# Editing a minibinder against Terriglobus roseus peroxiredoxin

Target peroxiredoxin: MPIPAPAITTTDVARFPQIKSKDLNGHAVTLPQDLPGERSVVILGWQRDQQPSIESWAKAMAPSAGAAWLSVPVIDTSNHFLRMIISSSMRHGIPNHAWWPHIVALYTRKADFNRTVGVADEAKVQALVVDRAGNILERVVGDYTEAGADRLRAALR

Starting binder, 64 residues: MSDEPVKDEDEAIDVVKEVFPDPPDLTDEEEDEMHEVLRGILRKYGPTRSELREILRDALAEGR

In silico complex, binder last:
Amino acid sequence: MPIPAPAITTTDVARFPQIKSKDLNGHAVTLPQDLPGERSVVILGWQRDQQPSIESWAKAMAPSAGAAWLSVPVIDTSNHFLRMIISSSMRHGIPNHAWWPHIVALYTRKADFNRTVGVADEAKVQALVVDRAGNILERVVGDYTEAGADRLRAALR
Amino acid sequence: MSDEPVKDEDEAIDVVKEVFPDPPDLTDEEEDEMHEVLRGILRKYGPTRSELREILRDALAEGR
Repeated sequence: MPIPAPAITTTDVARFPQIKSKDLNGHAVTLPQDLPGERSVVILGWQRDQQPSIESWAKAMAPSAGAAWLSVPVIDTSNHFLRMIISSSMRHGIPNHAWWPHIVALYTRKADFNRTVGVADEAKVQALVVDRAGNILERVVGDYTEAGADRLRAALR
Repeated sequence: MSDEPVKDEDEAIDVVKEVFPDPPDLTDEEEDEMHEVLRGILRKYGPTRSELREILRDALAEGR
């Protein structure tokens, strides 16, 4: 058993990977470099029925974060035709267009993304604070709570 | 007739064919995925044919 440097696995150091995508207005976004703030709230979702939870996080955090928040659906669809339909359905399902610059869907393999970001359970949303280098400074797993929001606000500072 | 909600995936597929006259060839797996996508749209939003057509036309315009 090596002693001097434990063989810490990369699985113990979760990070936000570099991924190119678009916001709901179709503007190119490369995460994490193009995060709207040096530290940003990133709300991850994997299932359509998580949308109410995602919205509760967004509404709670937007006053503290200002522009520095994103909702990031993680979608395992490789077909470009289907991606266009999914994106359009999201636009029609989000009538408040002020939110569209904040919605950045990641069309990526969920298993690979989840491993890199340190997500074990897609059945729960995750609200993160992420910096532009991809460091995850805070993580709250599950639905909005006031205590969870306070942890995220502390990490935004 | 009036603008009725889309009844099922088969009707939704008909609307897809109306909007995309030259759709891409899909594998069997991708075809199944298309059904799941359309089912999600129908379940979540309950669109009329006109609303679904607009969703699909907006998708077409975005895709260029």

All structures and binding effects here are model predictions, not experimental findings.

## Candidate 1: p.Gly46Asn

Problem: Binder Gly46 lies in a loop and has no steady target contact. Does p.Gly46Asn make a better or a worse binder?

Solution: A better one, by prediction, and it becomes the working design. Asn46 makes no steady contact either, but neighbouring Tyr45 trades packing against target Ser89 for His92 and gains a hydrogen bond to the Gly93 backbone. The benefit may be indirect, through the loop's shape.

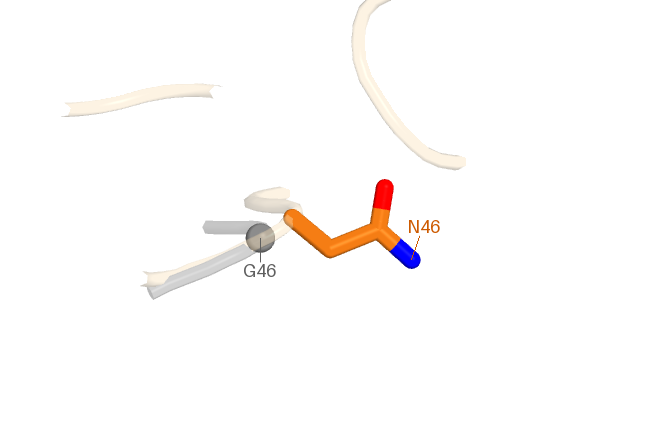
Close-up of p.Gly46Asn, with old in gray and new in orange; target residues, blue elsewhere, are too distant to be drawn. These views use one predicted model apiece and draw its polar contacts as dashes; the text follows the consensus of the predictions, so the two can differ.

## Candidate 2: p.Glu30Asn

Problem: Glu30, in the binder's second helix, hydrogen-bonds to and rests against target Asn79. Estimate whether p.Glu30Asn improves, impairs or maintains binding.

Solution: It likely impairs binding, and is dropped. Asn30 only grazes target Asn79 and Leu82, and binder Tyr45 loses its recent gains. A shorter, uncharged side chain may hold this target loop less securely.

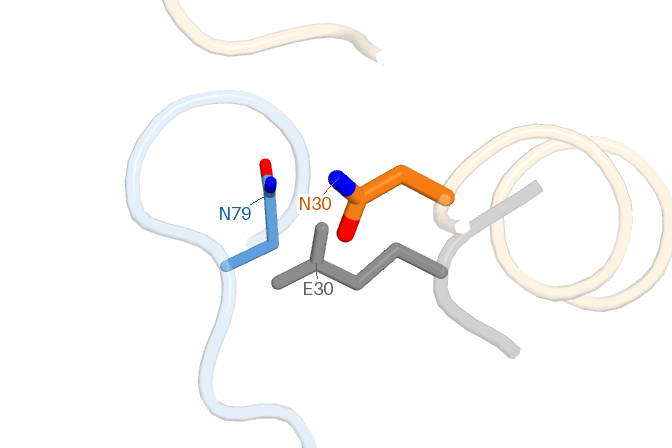
p.Glu30Asn beside target Asn79.

## Candidate 3: p.Pro23Thr and p.Pro24Trp

Problem: In a binder loop, Pro23 brushes target Phe81 and Pro24 leans on it. What consequence do p.Pro23Thr and p.Pro24Trp have for binding?

Solution: Predicted binding becomes far weaker, and both are discarded. Trp24 still meets target Phe81, while Thr23 has no steady partner. Removing two prolines may loosen the loop, though neither edit is isolated.

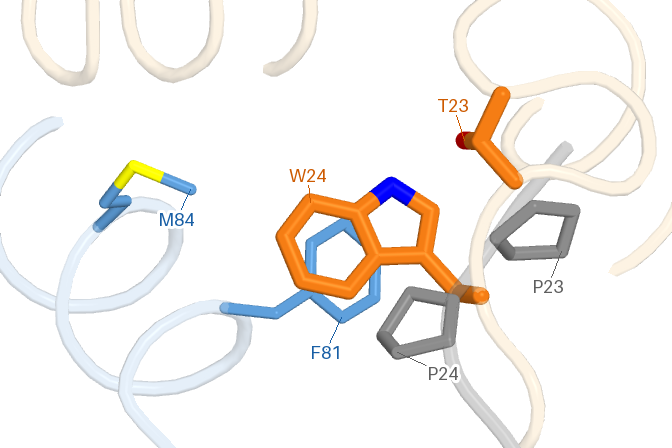
p.Pro23Thr and p.Pro24Trp with target Phe81 and Met84.

## Candidate 4: p.Leu26Gly and p.Met34Gly

Problem: Binder loop residue Leu26 skims target Asn79, and Met34, in the second helix, lies against target Leu82. Do p.Leu26Gly and p.Met34Gly improve complementarity?

Solution: No, predicted binding worsens greatly, and the working design stands. No reliable bound arrangement emerges. The glycines remove nonpolar surface and add flexibility, which could undermine both fold and interface.

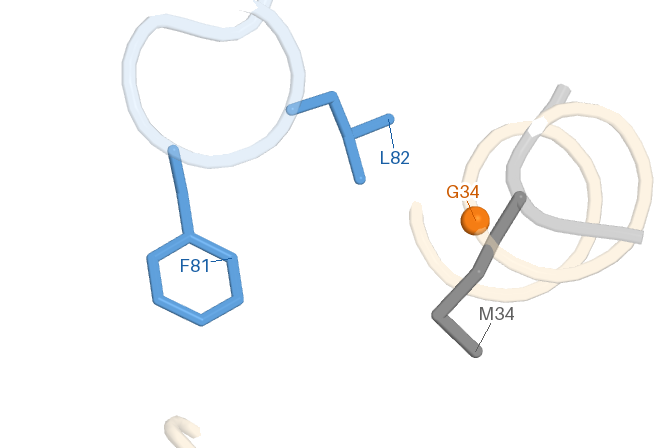
p.Met34Gly near target Phe81 and Leu82.

## Candidate 5: p.Val37Tyr

Problem: Val37, in the binder's second helix, sits against target Ile86. Does p.Val37Tyr push affinity up or down?

Solution: Far down, by prediction, so valine stays. The binder cannot be placed with confidence. A large ring probably does not fit this close to the target helix.

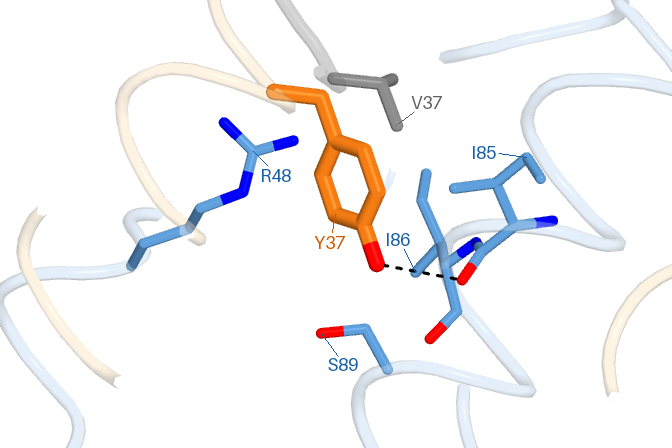
p.Val37Tyr among target Arg48, Ile85, Ile86 and Ser89.

## Candidate 6: p.Pro24Arg and p.Glu33Gln

Problem: Binder Pro24 touches target Phe81, and Glu33, in the second helix, touches target Leu82. How would p.Pro24Arg and p.Glu33Gln change engagement with the target?

Solution: They greatly weaken predicted engagement and are set aside. Arg24 keeps the Phe81 contact, while Gln33 exchanges Leu82 for a hydrogen bond to target Thr77. Binder Tyr45 also loses its newer contacts. Removing the rigid proline may again matter, but either edit could be responsible.

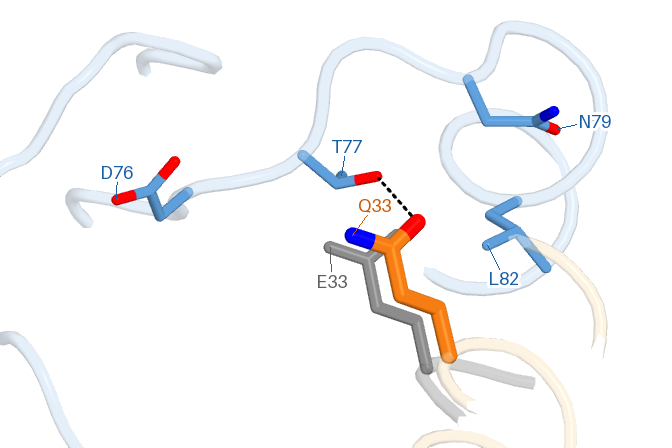
p.Glu33Gln with target Asp76, Thr77, Asn79 and Leu82.

## Candidate 7: p.Met34Lys

Problem: Binder Met34 rests on target Leu82. Does p.Met34Lys give a better or a worse binder?

Solution: Neither; it is predicted to stay comparable, and methionine is retained. Lys34 also reaches target Leu82, probably because its hydrocarbon stem can stand in for methionine, as glycine could not.

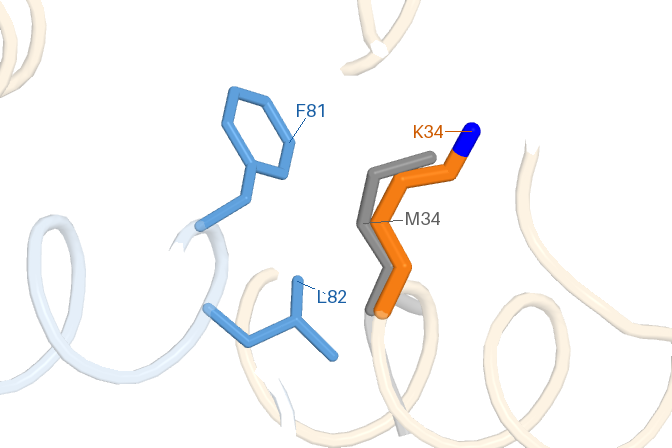
p.Met34Lys beside target Phe81 and Leu82.

## Candidate 8: p.Leu26Asp

Problem: Binder Leu26 makes only glancing contact with target Asn79. Estimate whether p.Leu26Asp improves, impairs or maintains binding.

Solution: It likely impairs binding severely, so leucine remains. Asp26 has no steady target contact, and binder Glu30 loses its hold on target Asn79. Leucine's size and nonpolar shape may support this stretch of the binder.

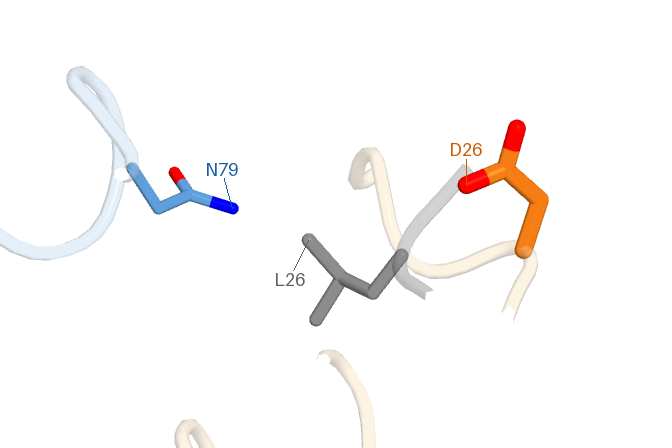
p.Leu26Asp near target Asn79.

## Candidate 9: p.Val37Ile and p.Tyr45Leu

Problem: Binder Val37 touches target Ile86. Tyr45, late in the same helix, hydrogen-bonds to the backbone of target Ser89 and Gly93 and lies against His92 and Gly93. What do p.Val37Ile and p.Tyr45Leu do to binding?

Solution: Predicted binding becomes stronger, and both enter the working design. Ile37 spans target Leu82 and Ile86. Leu45 keeps only a His92 contact, and binder Asp58 gains a hydrogen bond to that histidine. Fuller nonpolar packing may outweigh the lost hydrogen bonds, though the credit cannot be divided.

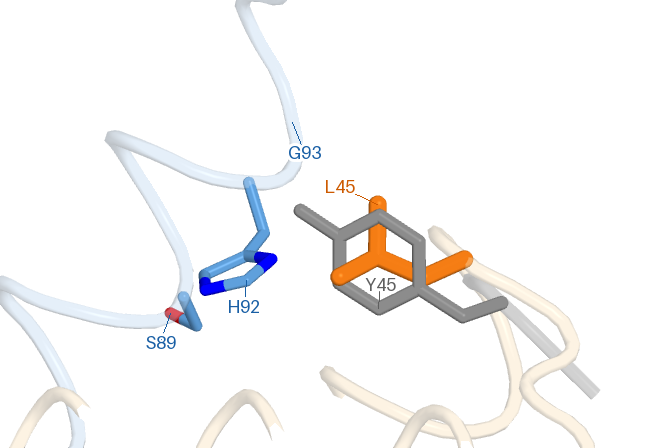
p.Tyr45Leu with target Ser89, His92 and Gly93.

## Candidate 10: p.Arg43Glu and p.Lys44Asp

Problem: In the binder's second helix, Arg43 has no steady target contact and Lys44 just reaches target Gln51. Do p.Arg43Glu and p.Lys44Asp improve complementarity?

Solution: Yes, predicted binding improves, and both join the working design. Each acid forms a salt bridge with target Arg48, and Asp44 also nestles against it. Together they plausibly replace repulsion near this arginine with attraction.

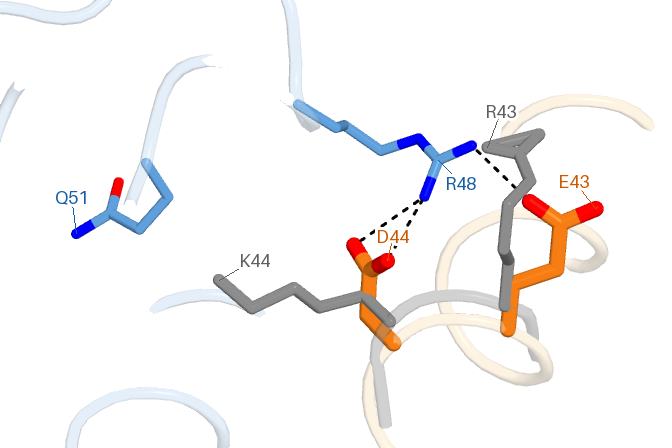
p.Arg43Glu and p.Lys44Asp with target Arg48 and Gln51.

## Candidate 11: p.Asp44Gln

Problem: Binder Asp44 lies against target Arg48 and pairs with its charge. Does p.Asp44Gln push affinity up or down?

Solution: Neither direction, the prediction suggests, so aspartate stays. Gln44 hydrogen-bonds to target Arg48, and binder Glu43 loses its salt bridge too. A neutral polar partner seems sufficient, so the previous gain may owe much to removing positive charges.

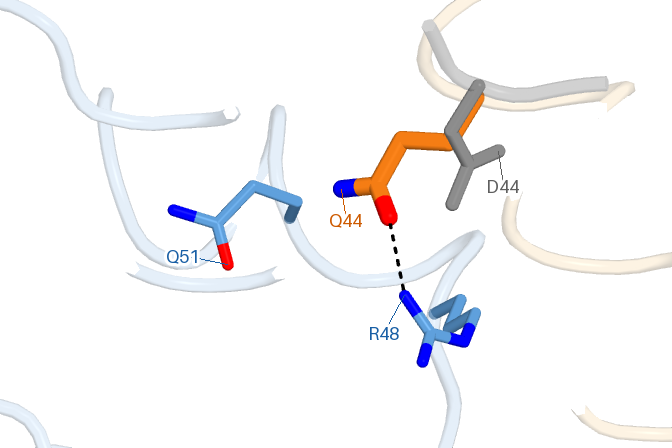
p.Asp44Gln beside target Arg48 and Gln51.

## Candidate 12: p.Ile37Arg and p.Leu45Tyr

Problem: Binder Ile37 covers target Leu82 and Ile86, while Leu45 now only brushes target Ser89, His92 and Gly93. How would p.Ile37Arg and p.Leu45Tyr change engagement?

Solution: Modelled engagement weakens greatly, and neither is kept. Arg37 retains only Ile86, while Tyr45 regains a hydrogen bond to the Ser89 backbone and contact with His92 and Gly93. Earlier working designs tolerated tyrosine, so the likelier cause is a long, charged side chain on a nonpolar patch.

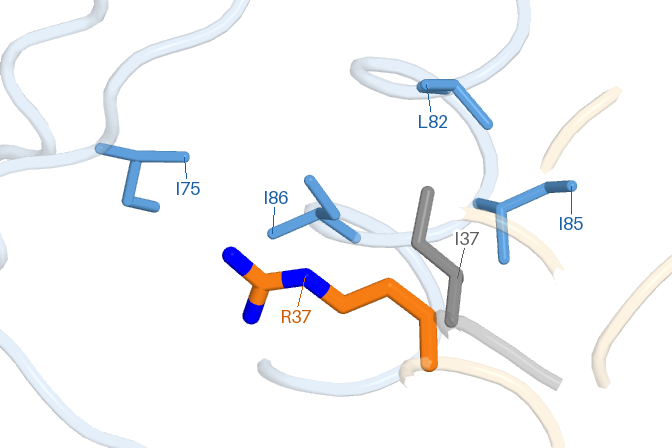
p.Ile37Arg among target Ile75, Leu82, Ile85 and Ile86.

## Candidate 13: p.Glu54Ser

Problem: Glu54, in the binder's third helix, leans against target His92. Is the binder better or worse with p.Glu54Ser?

Solution: Neither; the prediction is comparable, and glutamate is retained. Ser54 scarcely reaches target His92, suggesting that this contact contributes little.

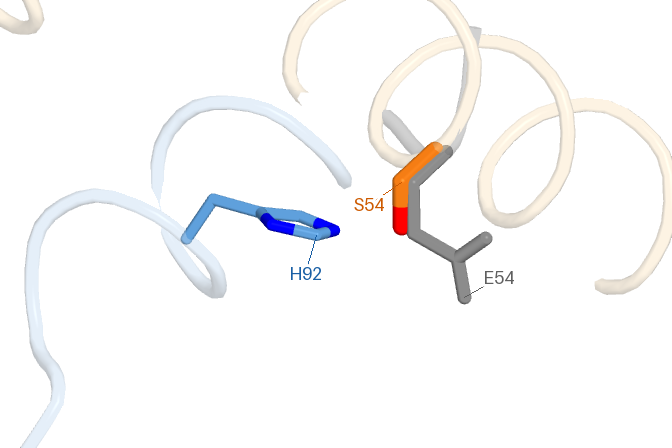
p.Glu54Ser beside target His92.

## Candidate 14: p.Ile37Arg and p.Asp58Arg

Problem: Binder Ile37 contacts target Leu82 and Ile86, and Asp58, in the third helix, hydrogen-bonds to target His92. Estimate whether p.Ile37Arg and p.Asp58Arg improve, impair or maintain binding.

Solution: They likely impair it severely and are dropped. The binder shifts: Arg37 meets target Ile86 and Ser89, while Arg58 finds no steady partner. Binder Glu30 moves from target Asn79 to Thr77, and binder Ile55 loses its backbone hydrogen bond to target Ser88. Accommodating Arg37 may displace the interface, though Arg58 could contribute.

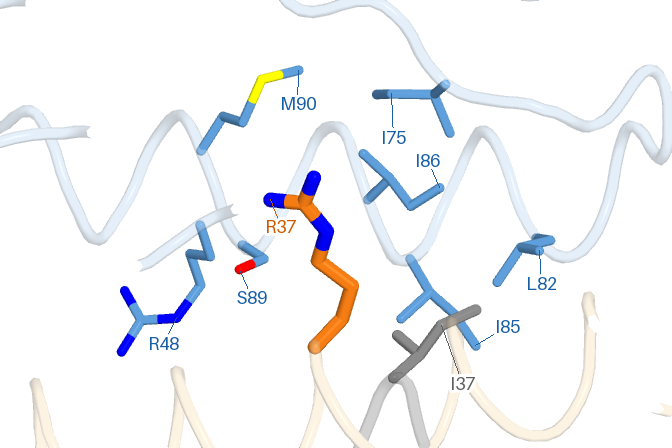
p.Ile37Arg with target residues including Leu82, Ile85, Ile86 and Ser89.

## Candidate 15: p.Glu30Asn and p.Leu45His

Problem: Binder Glu30 hydrogen-bonds to target Asn79, and Leu45 skims target Ser89, His92 and Gly93. What consequence do p.Glu30Asn and p.Leu45His have?

Solution: Predicted binding becomes weaker, so the working design stands. This time Asn30 keeps the Asn79 bond, and His45 hydrogen-bonds to Ser89 and touches His92. These contacts do not explain the decline, though p.Glu30Asn was also unfavorable alone.

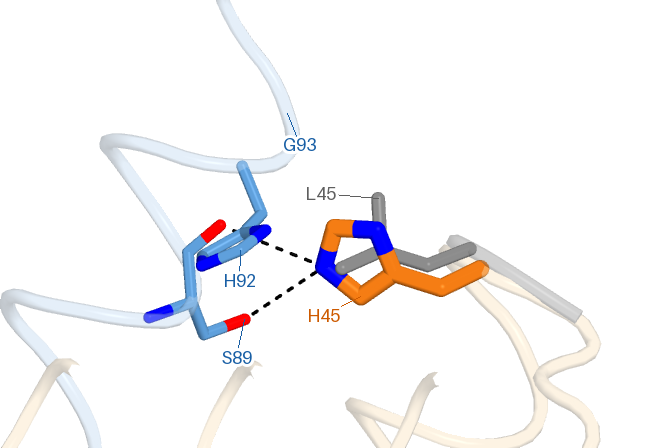
p.Leu45His with target Ser89, His92 and Gly93.

## Candidate 16: p.Val16Ala and p.Leu26Val

Problem: Val16, in the binder's first helix, grazes target Phe81, and binder Leu26 grazes target Asn79 and Phe81. Do p.Val16Ala and p.Leu26Val improve complementarity?

Solution: No, modelled binding worsens, and both are discarded. Ala16 has no steady target contact, and Val26 brushes only Asn79. Shrinking both may leave gaps around target Phe81 or within the binder.

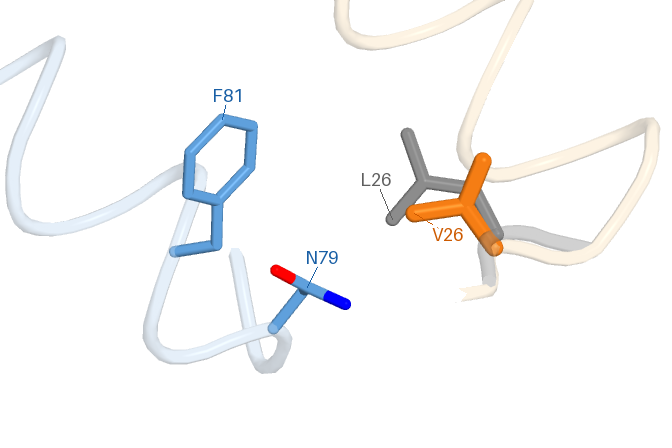
p.Leu26Val near target Asn79 and Phe81.

## Candidate 17: p.Glu30Leu and p.Ala59Trp

Problem: Binder Glu30 bonds to target Asn79, and Ala59, in the third helix, fits against target Met84 and Ile85. Do p.Glu30Leu and p.Ala59Trp push affinity up or down?

Solution: Far down, by prediction, and neither is adopted. No dependable complex is modelled. Leucine's side chain cannot hydrogen-bond, and tryptophan may overfill alanine's space; either could be the cause.

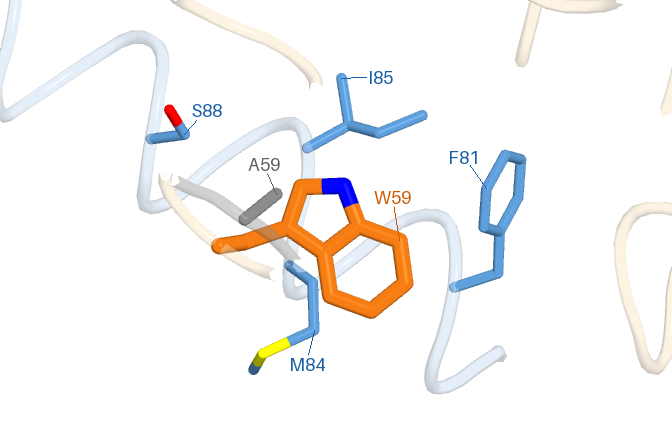
p.Ala59Trp among target Phe81, Met84, Ile85 and Ser88.

## Candidate 18: p.Leu26Tyr and p.Glu43Asp

Problem: Binder Leu26 lightly touches target Asn79 and Phe81, and binder Glu43 forms a salt bridge with target Arg48. How would p.Leu26Tyr and p.Glu43Asp change engagement?

Solution: They sharply weaken predicted engagement and are set aside. Asp43 preserves the bridge, and Tyr26 brushes only Asn79. Such small contact changes hardly explain the loss, but the earlier edits at binder position 26 suggest that the loop needs leucine's shape.

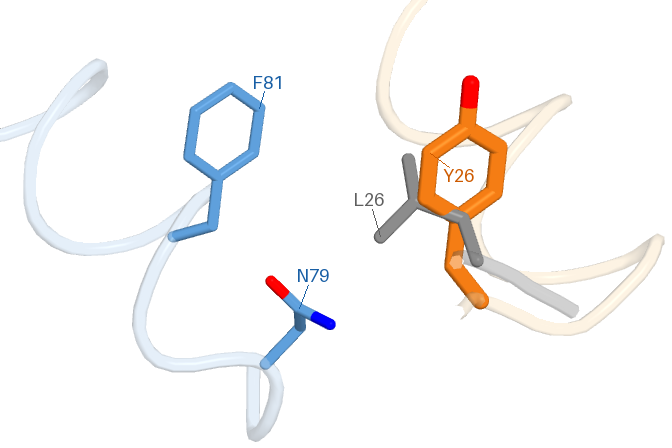
p.Leu26Tyr near target Asn79 and Phe81.

## Candidate 19: p.Ile41Val and p.Asp58Arg

Problem: Ile41, in the binder's second helix, rests on target Ser89, and binder Asp58 hydrogen-bonds to target His92. Do p.Ile41Val and p.Asp58Arg make a better or a worse binder?

Solution: A worse one, by prediction, so neither is kept. Val41 hardly reaches Ser89, Arg58 merely skims target Ser88, and binder Ala59 loses target Ile85. Thinner packing and the missing hydrogen bond may both matter.

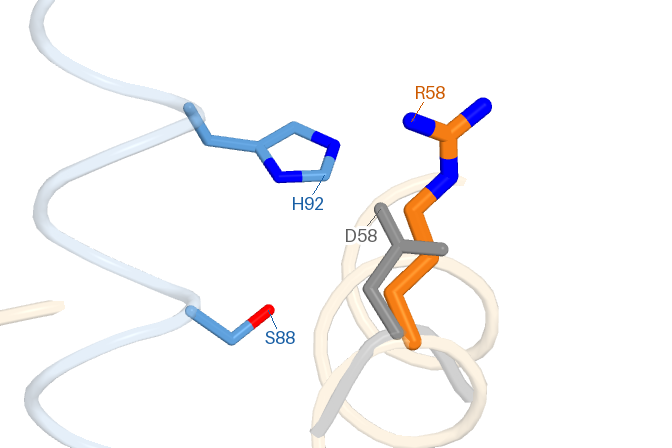
p.Asp58Arg with target Ser88 and His92.

## What this target wants from a binder

The best design is candidate 10, carrying p.Val37Ile, p.Arg43Glu, p.Lys44Asp, p.Tyr45Leu and p.Gly46Asn. Its interface is modelled with confidence, and it is predicted to bind far better than the starting binder.

Final binder: MSDEPVKDEDEAIDVVKEVFPDPPDLTDEEEDEMHEILRGILEDLNPTRSELREILRDALAEGR

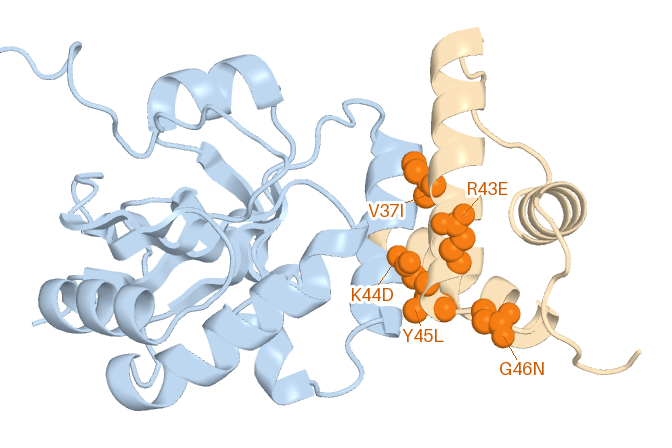
The final complex, with the target pale blue, the binder pale orange and side chains that differ from the start as orange spheres.

The predictions favor close nonpolar packing along the target helix from Phe81 to Ser89. Binder Phe20 and Pro24 meet target Phe81, while Met34 and Ile37 cover Leu82 and Ile86, and Ile41 meets Ser89. Binder Leu56 and Ala59 cover target Ile85 and Met84, and Ile55 contacts Ser88 and His92. Position 37 appears to need a compact, branched side chain, whereas 34 also accepts lysine's long stem.

Around this patch, the predictions favor acidic or polar partners: binder Glu30 for target Asn79, Asp58 for His92, and positions 43 and 44 for Arg48, with glutamine also serving at 44. Binder Glu62 pairs with target Arg91, although no edit tests it. Asn46 and Leu26 are favored despite little or no direct contact, and position 54 tolerates serine.

The predictions argue against tyrosine or arginine at binder position 37, positive charges facing target Arg48, and replacing Leu26 or Glu30. On the weaker evidence of paired edits, they also discourage removing the loop prolines, shrinking Val16 or Ile41, enlarging Ala59 and placing arginine at 58.